# Fitting a minibinder to a Vibrio pyridoxamine 5'-phosphate oxidase domain protein

How do you cover an oily patch that is surrounded by charges and hydrogen-bonding groups? That is the problem on this Vibrio protein, which contains a pyridoxamine 5'-phosphate oxidase N-terminal domain. The target's Ile120, Leu124, Met127 and Phe130 offer hydrophobic surface, while its Ser55, His60, Lys123 and Asp129 make the border polar.

The target sequence: MSYREEQLERLPARIQAFIEQFSTAQLSTVDDKGIPLASYGPFVRQGNDFIMLLSTVSKHARNLQCHPKASLMLVEPEDKARHLFARERLVIDCDVVHIDKAHQEAASLKLQMKATFGDIVEKLCGMKDFSFYRFVPKSGNYVKGFGQAFRLDRHMQQAIHLTEGHTEETLA

The starting binder, 75 residues long: QDEEDEEDEEEYDEEEEEERRAAKKFKKHLKTFLANSANGSIEDLKLLLEVLSNELGDNALIQKYLLKQYKRLSR

Here is the predicted structure of the unmutated complex.
Amino acid sequence: MSYREEQLERLPARIQAFIEQFSTAQLSTVDDKGIPLASYGPFVRQGNDFIMLLSTVSKHARNLQCHPKASLMLVEPEDKARHLFARERLVIDCDVVHIDKAHQEAASLKLQMKATFGDIVEKLCGMKDFSFYRFVPKSGNYVKGFGQAFRLDRHMQQAIHLTEGHTEETLA
Amino acid sequence: QDEEDEEDEEEYDEEEEEERRAAKKFKKHLKTFLANSANGSIEDLKLLLEVLSNELGDNALIQKYLLKQYKRLSR
Repeated sequence: MSYREEQLERLPARIQAFIEQFSTAQLSTVDDKGIPLASYGPFVRQGNDFIMLLSTVSKHARNLQCHPKASLMLVEPEDKARHLFARERLVIDCDVVHIDKAHQEAASLKLQMKATFGDIVEKLCGMKDFSFYRFVPKSGNYVKGFGQAFRLDRHMQQAIHLTEGHTEETLA
Repeated sequence: QDEEDEEDEEEYDEEEEEERRAAKKFKKHLKTFLANSANGSIEDLKLLLEVLSNELGDNALIQKYLLKQYKRLSR
């Protein structure tokens, strides 16, 4: 088995270990005029999905109401990076679903989010204008170092190396 | 020419109106929450206001309102 084949076999586990280092993700949304907004939010995971508790009157939630798509980014903290021009990062292109507060799913998500972030979650969920948003991955891009850039499918399990000679499969 | 002036005024008013509507909803919901919630410590309430300020950092009317509430906790 080649070194390259060994890298690809280990990649899904490496990506999940990378994600586990974070409790917040950087978030990119657009308004109805195409103007981008950078923001962030604390998250928990359900399978491959990212779950955030956001204010429904915030700018990023209003953007998601108009255009329910987002880009999420996880990037190696500056103080842990070997070089600031070469930070490990994961970008995930998502469809976004607003979760109705009355749905049974919202109660389960509150318990999960509270287990991670504590009693502040109970208070936020008690406010009428906070809701859960589900970020559903459609594709991703992962970079770990020079020559290690990968395109990920919607399941974050299959990867295509972006260097020359690795264009045989397209992500669906 | 008159259309351009009206459009500029309408666009400016639309953004301001959205901010004002968001602030009105927020103020109502926070007031209701504080009235109906079990009492937390002053520290817990200050943390809540800090979290709300961060989440709604783009809205000047909300920031002003949160600062007012924070000052009330400090009297």

Every structure and outcome here is a computer prediction, with no binding experiment behind it. Each candidate is compared with the parent sequence, the best design so far, and its replacements carry forward only if it scores above that parent.

## The polar end of helix 2

What does Asn54Asp + Glu55Ser do? In binder helix 2, Asn54 hydrogen-bonds to target Tyr40, while Glu55 lies against target Phe130 and hydrogen-bonds to target His60 and the backbone of target Ser55. Predicted affinity decreases sharply, and the binder can no longer be placed reliably. Serine may be too short to reach those partners, though the new charge at 54 could also matter.

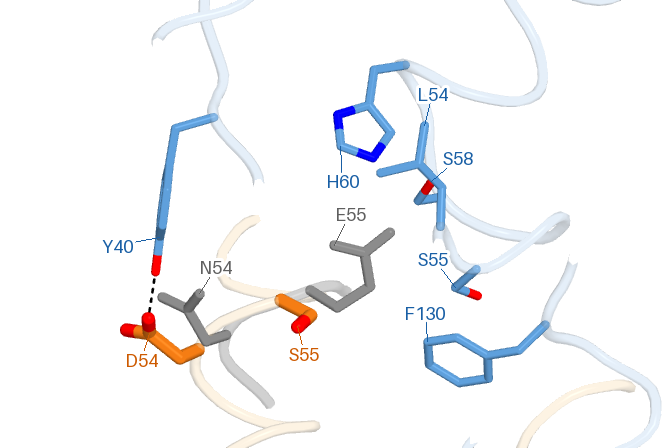
Glu55Ser + Asn54Asp near target Tyr40, Ser55 and His60, with old side chains in gray, new ones in orange and target residues in blue. Here and below, any dashes link polar atoms that lie close in one sampled model; the discussion ignores those that don't recur across predictions.

How about His29Lys + Glu55Thr? Binder His29, in helix 1, rests on target Lys128 and Asp129, and Glu55 makes the bonds just described. This candidate scores far below the parent, again without a dependable binding position. Threonine lacks glutamate's reach and charge, and the lysine may be repelled by target Lys128.

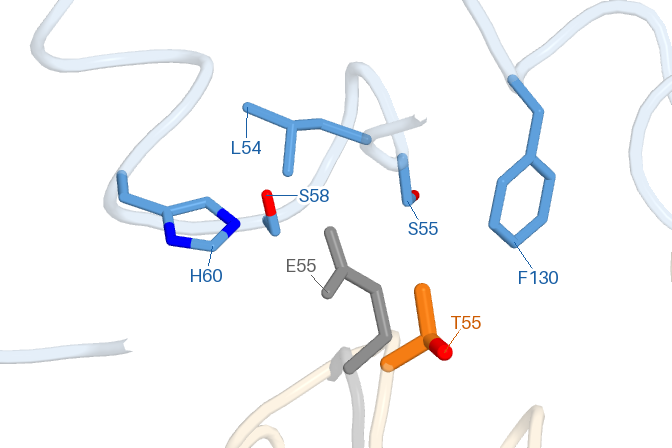
Glu55Thr beside target Ser55, His60 and Phe130.

## The flanks of the site

What follows from Asp44Asn + Leu48Gln? In helix 2, binder Asp44 grazes target Lys123 and Leu48 sits against target Ile120. The modelled interface deteriorates badly. Asn44 finds no lasting partner, and Gln48 still meets target Ile120, but a polar amide is probably poor cover for a hydrocarbon side chain.

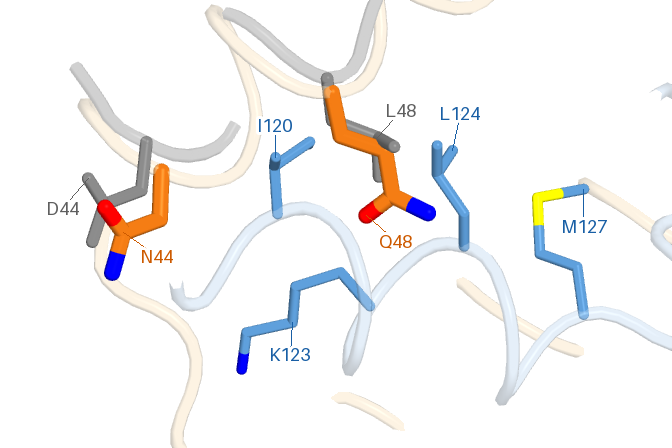
Leu48Gln + Asp44Asn near target Ile120 and Lys123.

And Ala22Glu + Asp44Asn? Binder Ala22, in helix 1, only brushes target Val57, much as Asp44 brushes target Lys123. The predicted effect is negative. Glu22 now leans on target Val57 and Asn44 stays marginal, so the contacts offer no clear explanation. The milder loss does suggest that Leu48Gln contributes to the previous result.

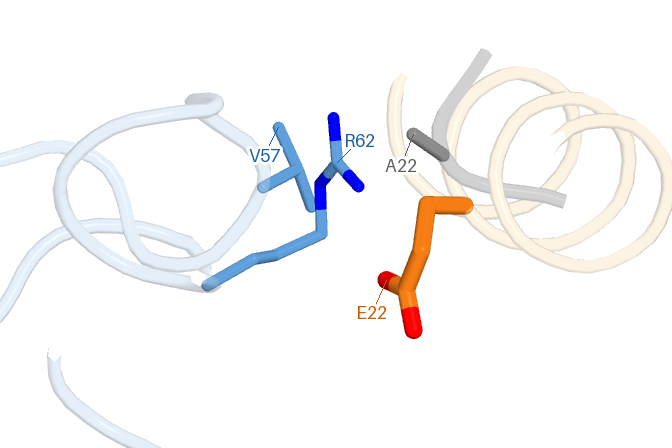
Ala22Glu near target Val57 and Arg62.

How does Ala22Val + Glu55Leu fare? It alters the light contact with target Val57 and the hydrogen bonds to target Ser55 and His60. Predicted affinity decreases steeply. Val22 reaches target Val57 and Arg62, and Leu55 keeps target Phe130 and gains a backbone hydrogen bond to target Ser58. However, both original bonds vanish, along with several contacts from the binder's adjoining loop. Hydrophobic bulk seems a poor substitute for the carboxylate.

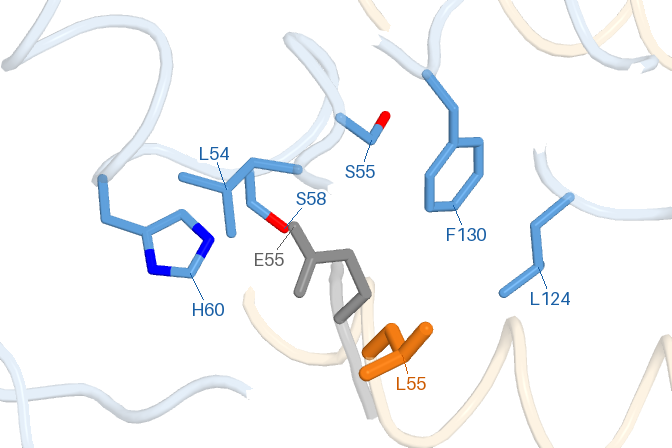
Glu55Leu among target Ser55, Ser58, His60 and Phe130.

What about Asp44Ile + Asp58Gln? These binder aspartates both lie by target lysines: Asp44 skims Lys123, and Asp58, in the loop after helix 2, touches Lys59. The candidate scores well below the parent and yields no trustworthy complex. Removing two negative charges near positive ones may be the cause.

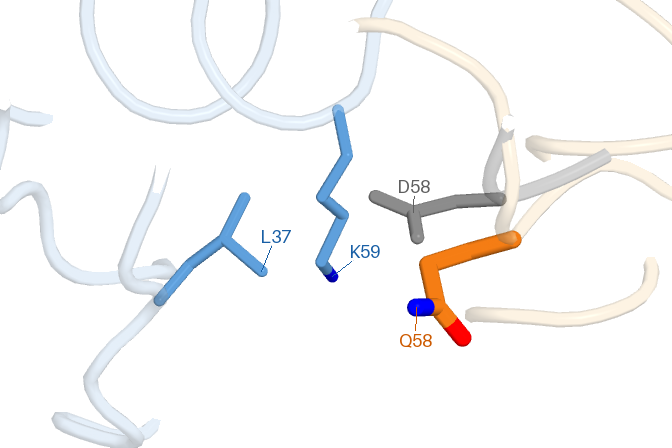
Asp58Gln near target Lys59 and Leu37.

What happens with Ala22Asp + Asp58Glu, at the binder positions touching target Val57 and Lys59? Predicted affinity is essentially unchanged, so the parent stays. Glu58 preserves the charge and the contact with target Lys59. Asp22 meets target Val57 and forms a salt bridge with target Arg62, but binder Lys25 also comes close to that arginine, perhaps cancelling the benefit.

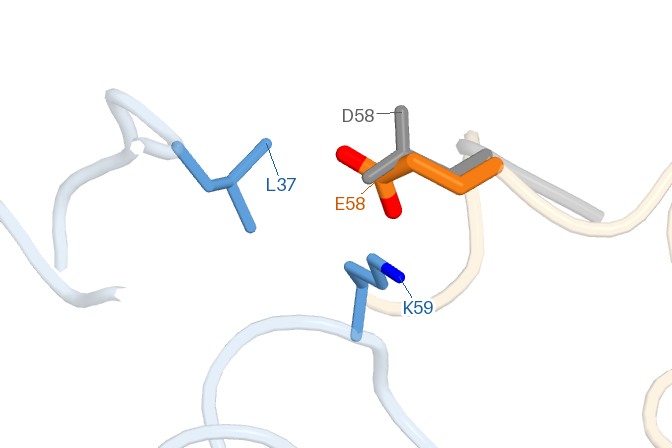
Asp58Glu near target Lys59 and Leu37.

## The target loop at Val57

What comes of Lys25Leu + Leu56Phe? Binder Lys25, in helix 1, lies on target Val57, and Leu56, in the binder's loop, covers target Ser55, Val57 and Ser58. The modelled interface improves, and this becomes the parent sequence. Both new residues keep the same partners, while binder Asp44 settles against target Lys123 and binder Glu14 pairs with target Lys33. Leucine and a broad aromatic ring probably shield the valine better, although their separate contributions are unknown.

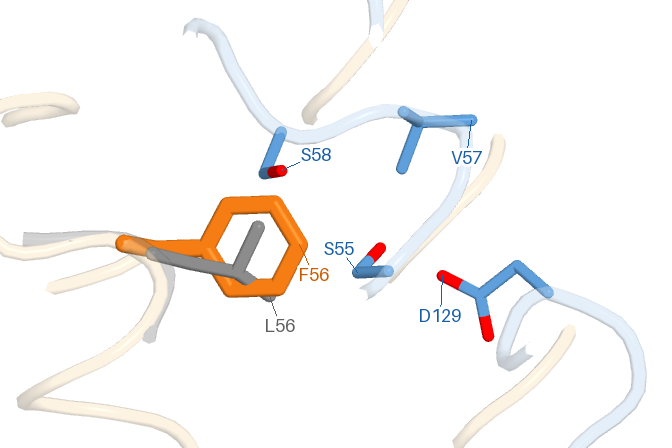
Leu56Phe against target Ser55, Val57 and Ser58.

What does Glu55Ile + Phe56Thr make of the same region? In this parent, binder Glu55 hydrogen-bonds to target Ser55, Ser58 and His60, with Phe56 spanning target Ser55, Val57 and Ser58. The predicted effect is strongly negative. Ile55 retains only target Phe130, Thr56 hardly reaches target Ser55, and binder Leu25 leaves target Val57. The loop apparently loses polar anchoring and hydrophobic cover together.

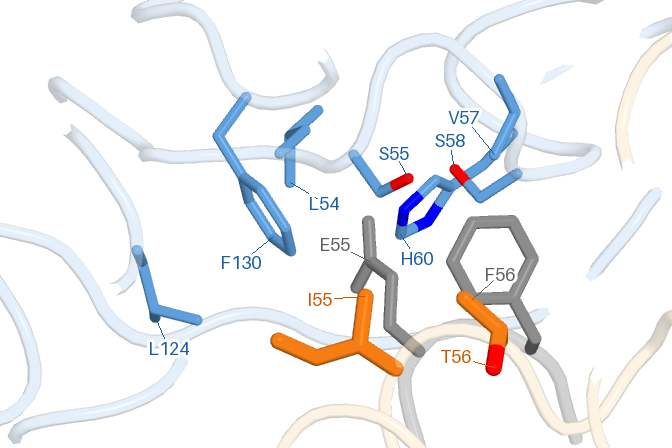
Glu55Ile + Phe56Thr near target Ser55, Val57, His60 and Phe130.

## The surface around Met127

How does the site take Val51Leu + Leu52Tyr? In helix 2, binder Val51 contacts target Ile120 and Leu124, and Leu52 contacts target Met127 and Phe130. Predicted affinity decreases greatly. Tyr52 keeps its partners and adds a hydrogen bond to target Asp129, but Leu51 loses target Leu124. Two larger side chains may disturb a close fit.

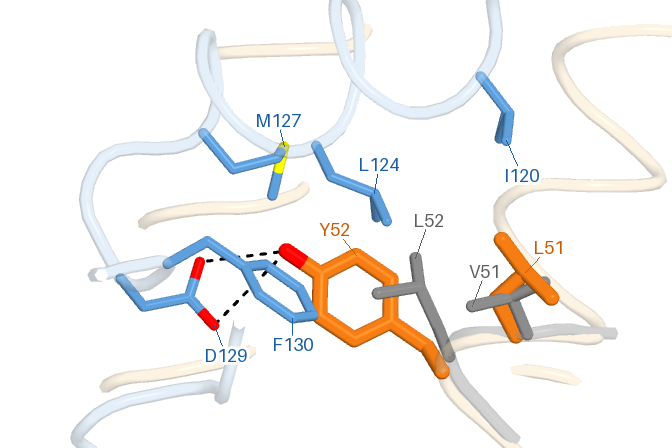
Leu52Tyr + Val51Leu against target Ile120, Leu124, Met127 and Phe130.

What is the effect of Phe33Val + Asn54Phe? Binder Phe33, in helix 1, stretches over target Lys123, Gly126 and Met127, and Asn54 bonds to target Tyr40. The result scores far below the parent. Val33 reaches only target Met127, while Phe54 loses the hydrogen bond and scarcely meets the tyrosine. Either loss could be responsible.

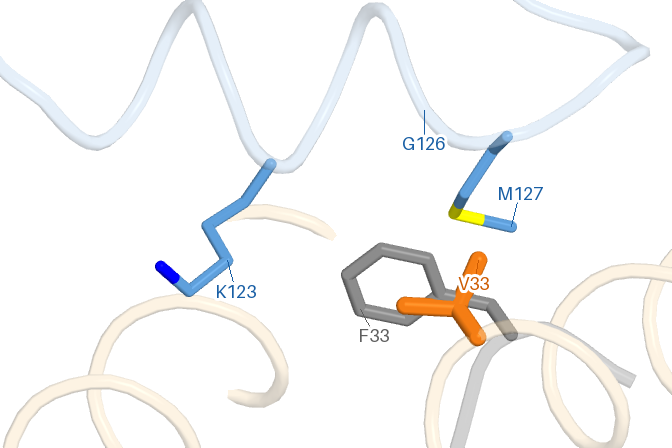
Phe33Val beside target Lys123, Gly126 and Met127.

And Leu30Met + Phe33Ile? Both original helix 1 residues press on target Met127, with Phe33 also covering target Lys123 and Gly126. The modelled interface deteriorates markedly. Met30 makes only glancing contact, and Ile33, like valine, keeps target Met127 alone. Shape appears to matter as well as hydrophobicity, since a flat ring can lie over the backbone that glycine leaves exposed.

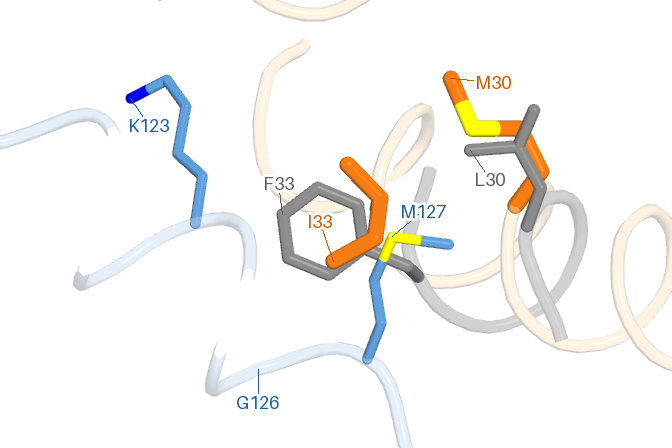
Phe33Ile + Leu30Met near target Lys123, Gly126 and Met127.

Where does Leu52Tyr + Glu55Asp lead? Binder Leu52 sits on target Met127 and Phe130, next to Glu55 and its hydrogen bonds. Predicted affinity decreases sharply, and no reliable arrangement emerges. Aspartate keeps the charge but is one carbon shorter, so reach may matter. Tyr52 has already appeared in a large loss, however, and could account for this one.

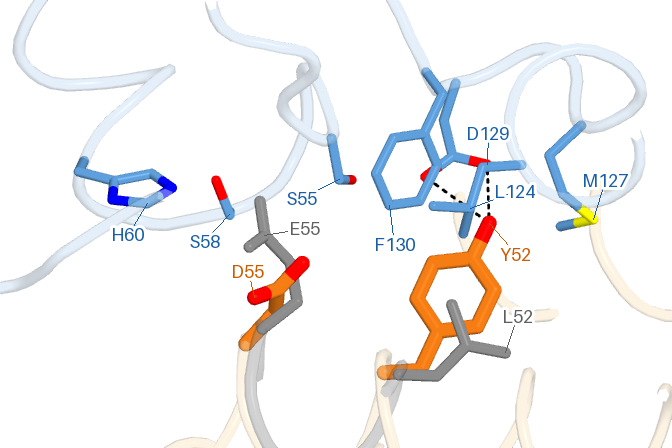
Glu55Asp + Leu52Tyr near target Ser55, His60, Met127 and Phe130.

What does His29Glu + Leu30Val bring? Binder His29 lies along target Lys128 and Asp129, and Leu30 lies on target Met127. The predicted effect is large and negative. Glu29 hydrogen-bonds to the backbone of target Lys128, though it sits near the like charge of target Asp129. Val30 hardly reaches target Met127, and binder Phe26 loses that contact too, suggesting that the hydrophobic cluster loosens.

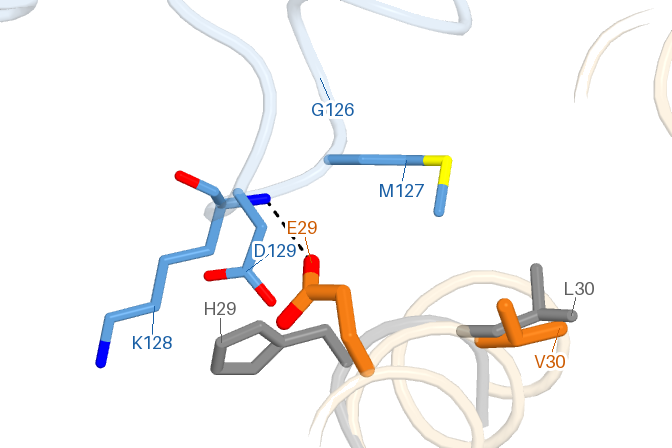
His29Glu + Leu30Val beside target Met127, Lys128 and Asp129.

What about His29Asp + Ser37Asn? His29 again starts against target Lys128 and Asp129, while binder Ser37, further along helix 1, has no consistent target contact. Predicted affinity increases, and this becomes the parent sequence. Asp29 touches target Met127, Lys128 and Asp129 and hydrogen-bonds to the backbone of the latter two, which may outweigh the nearby like charge. Asn37 stays off the target, making Asp29 the likelier contributor, though neither is tested alone.

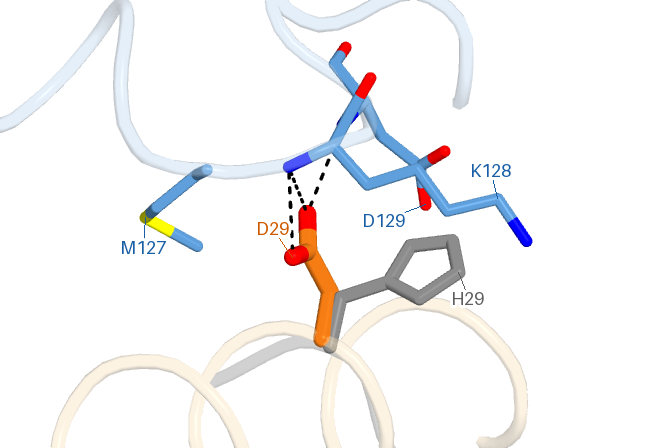
His29Asp against target Met127, Lys128 and Asp129.

## What this target wants from a binder

The best design carries Lys25Leu + His29Asp + Ser37Asn + Leu56Phe. It scores above the starting binder, and its interface is predicted with confidence.

Its sequence: QDEEDEEDEEEYDEEEEEERRAAKLFKKDLKTFLANNANGSIEDLKLLLEVLSNEFGDNALIQKYLLKQYKRLSR

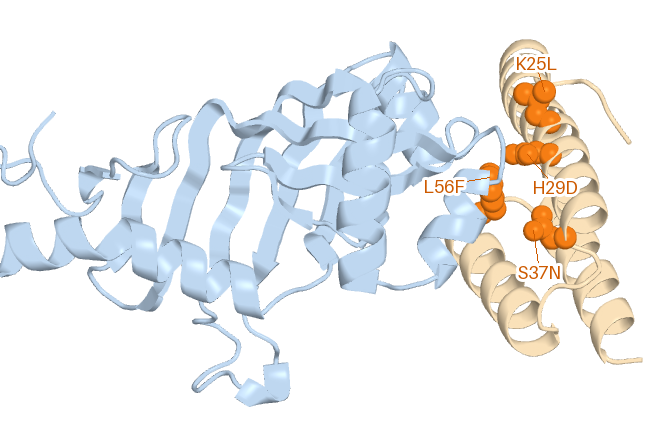
The whole final complex, with the target in pale blue, the binder in pale orange and side chains that differ from the start as orange spheres.

Because the replacements come in pairs, conclusions about single positions are inferences. The predictions favor a closely fitted hydrophobic center: binder Phe26, Leu30, Phe33 and Leu52 around target Met127, and Leu48 and Val51 on target Ile120 and Leu124. Around target Val57, they favor leucine at binder position 25 and a large aromatic at 56.

At the polar border, they favor binder Glu55 reaching target Ser55, Ser58 and His60, Asn54 bonding to target Tyr40, and a short carboxylate at 29 facing the backbone of target Lys128 and Asp129. Acidic residues at binder positions 44 and 58 appear to suit target Lys123 and Lys59.

The predictions argue against replacing binder Glu55, since every candidate that does so falls far behind. They also discourage shrinking Phe33 or Phe56, altering Leu30, making position 48 polar, or enlarging 51 and 52, even when that adds a hydrogen bond.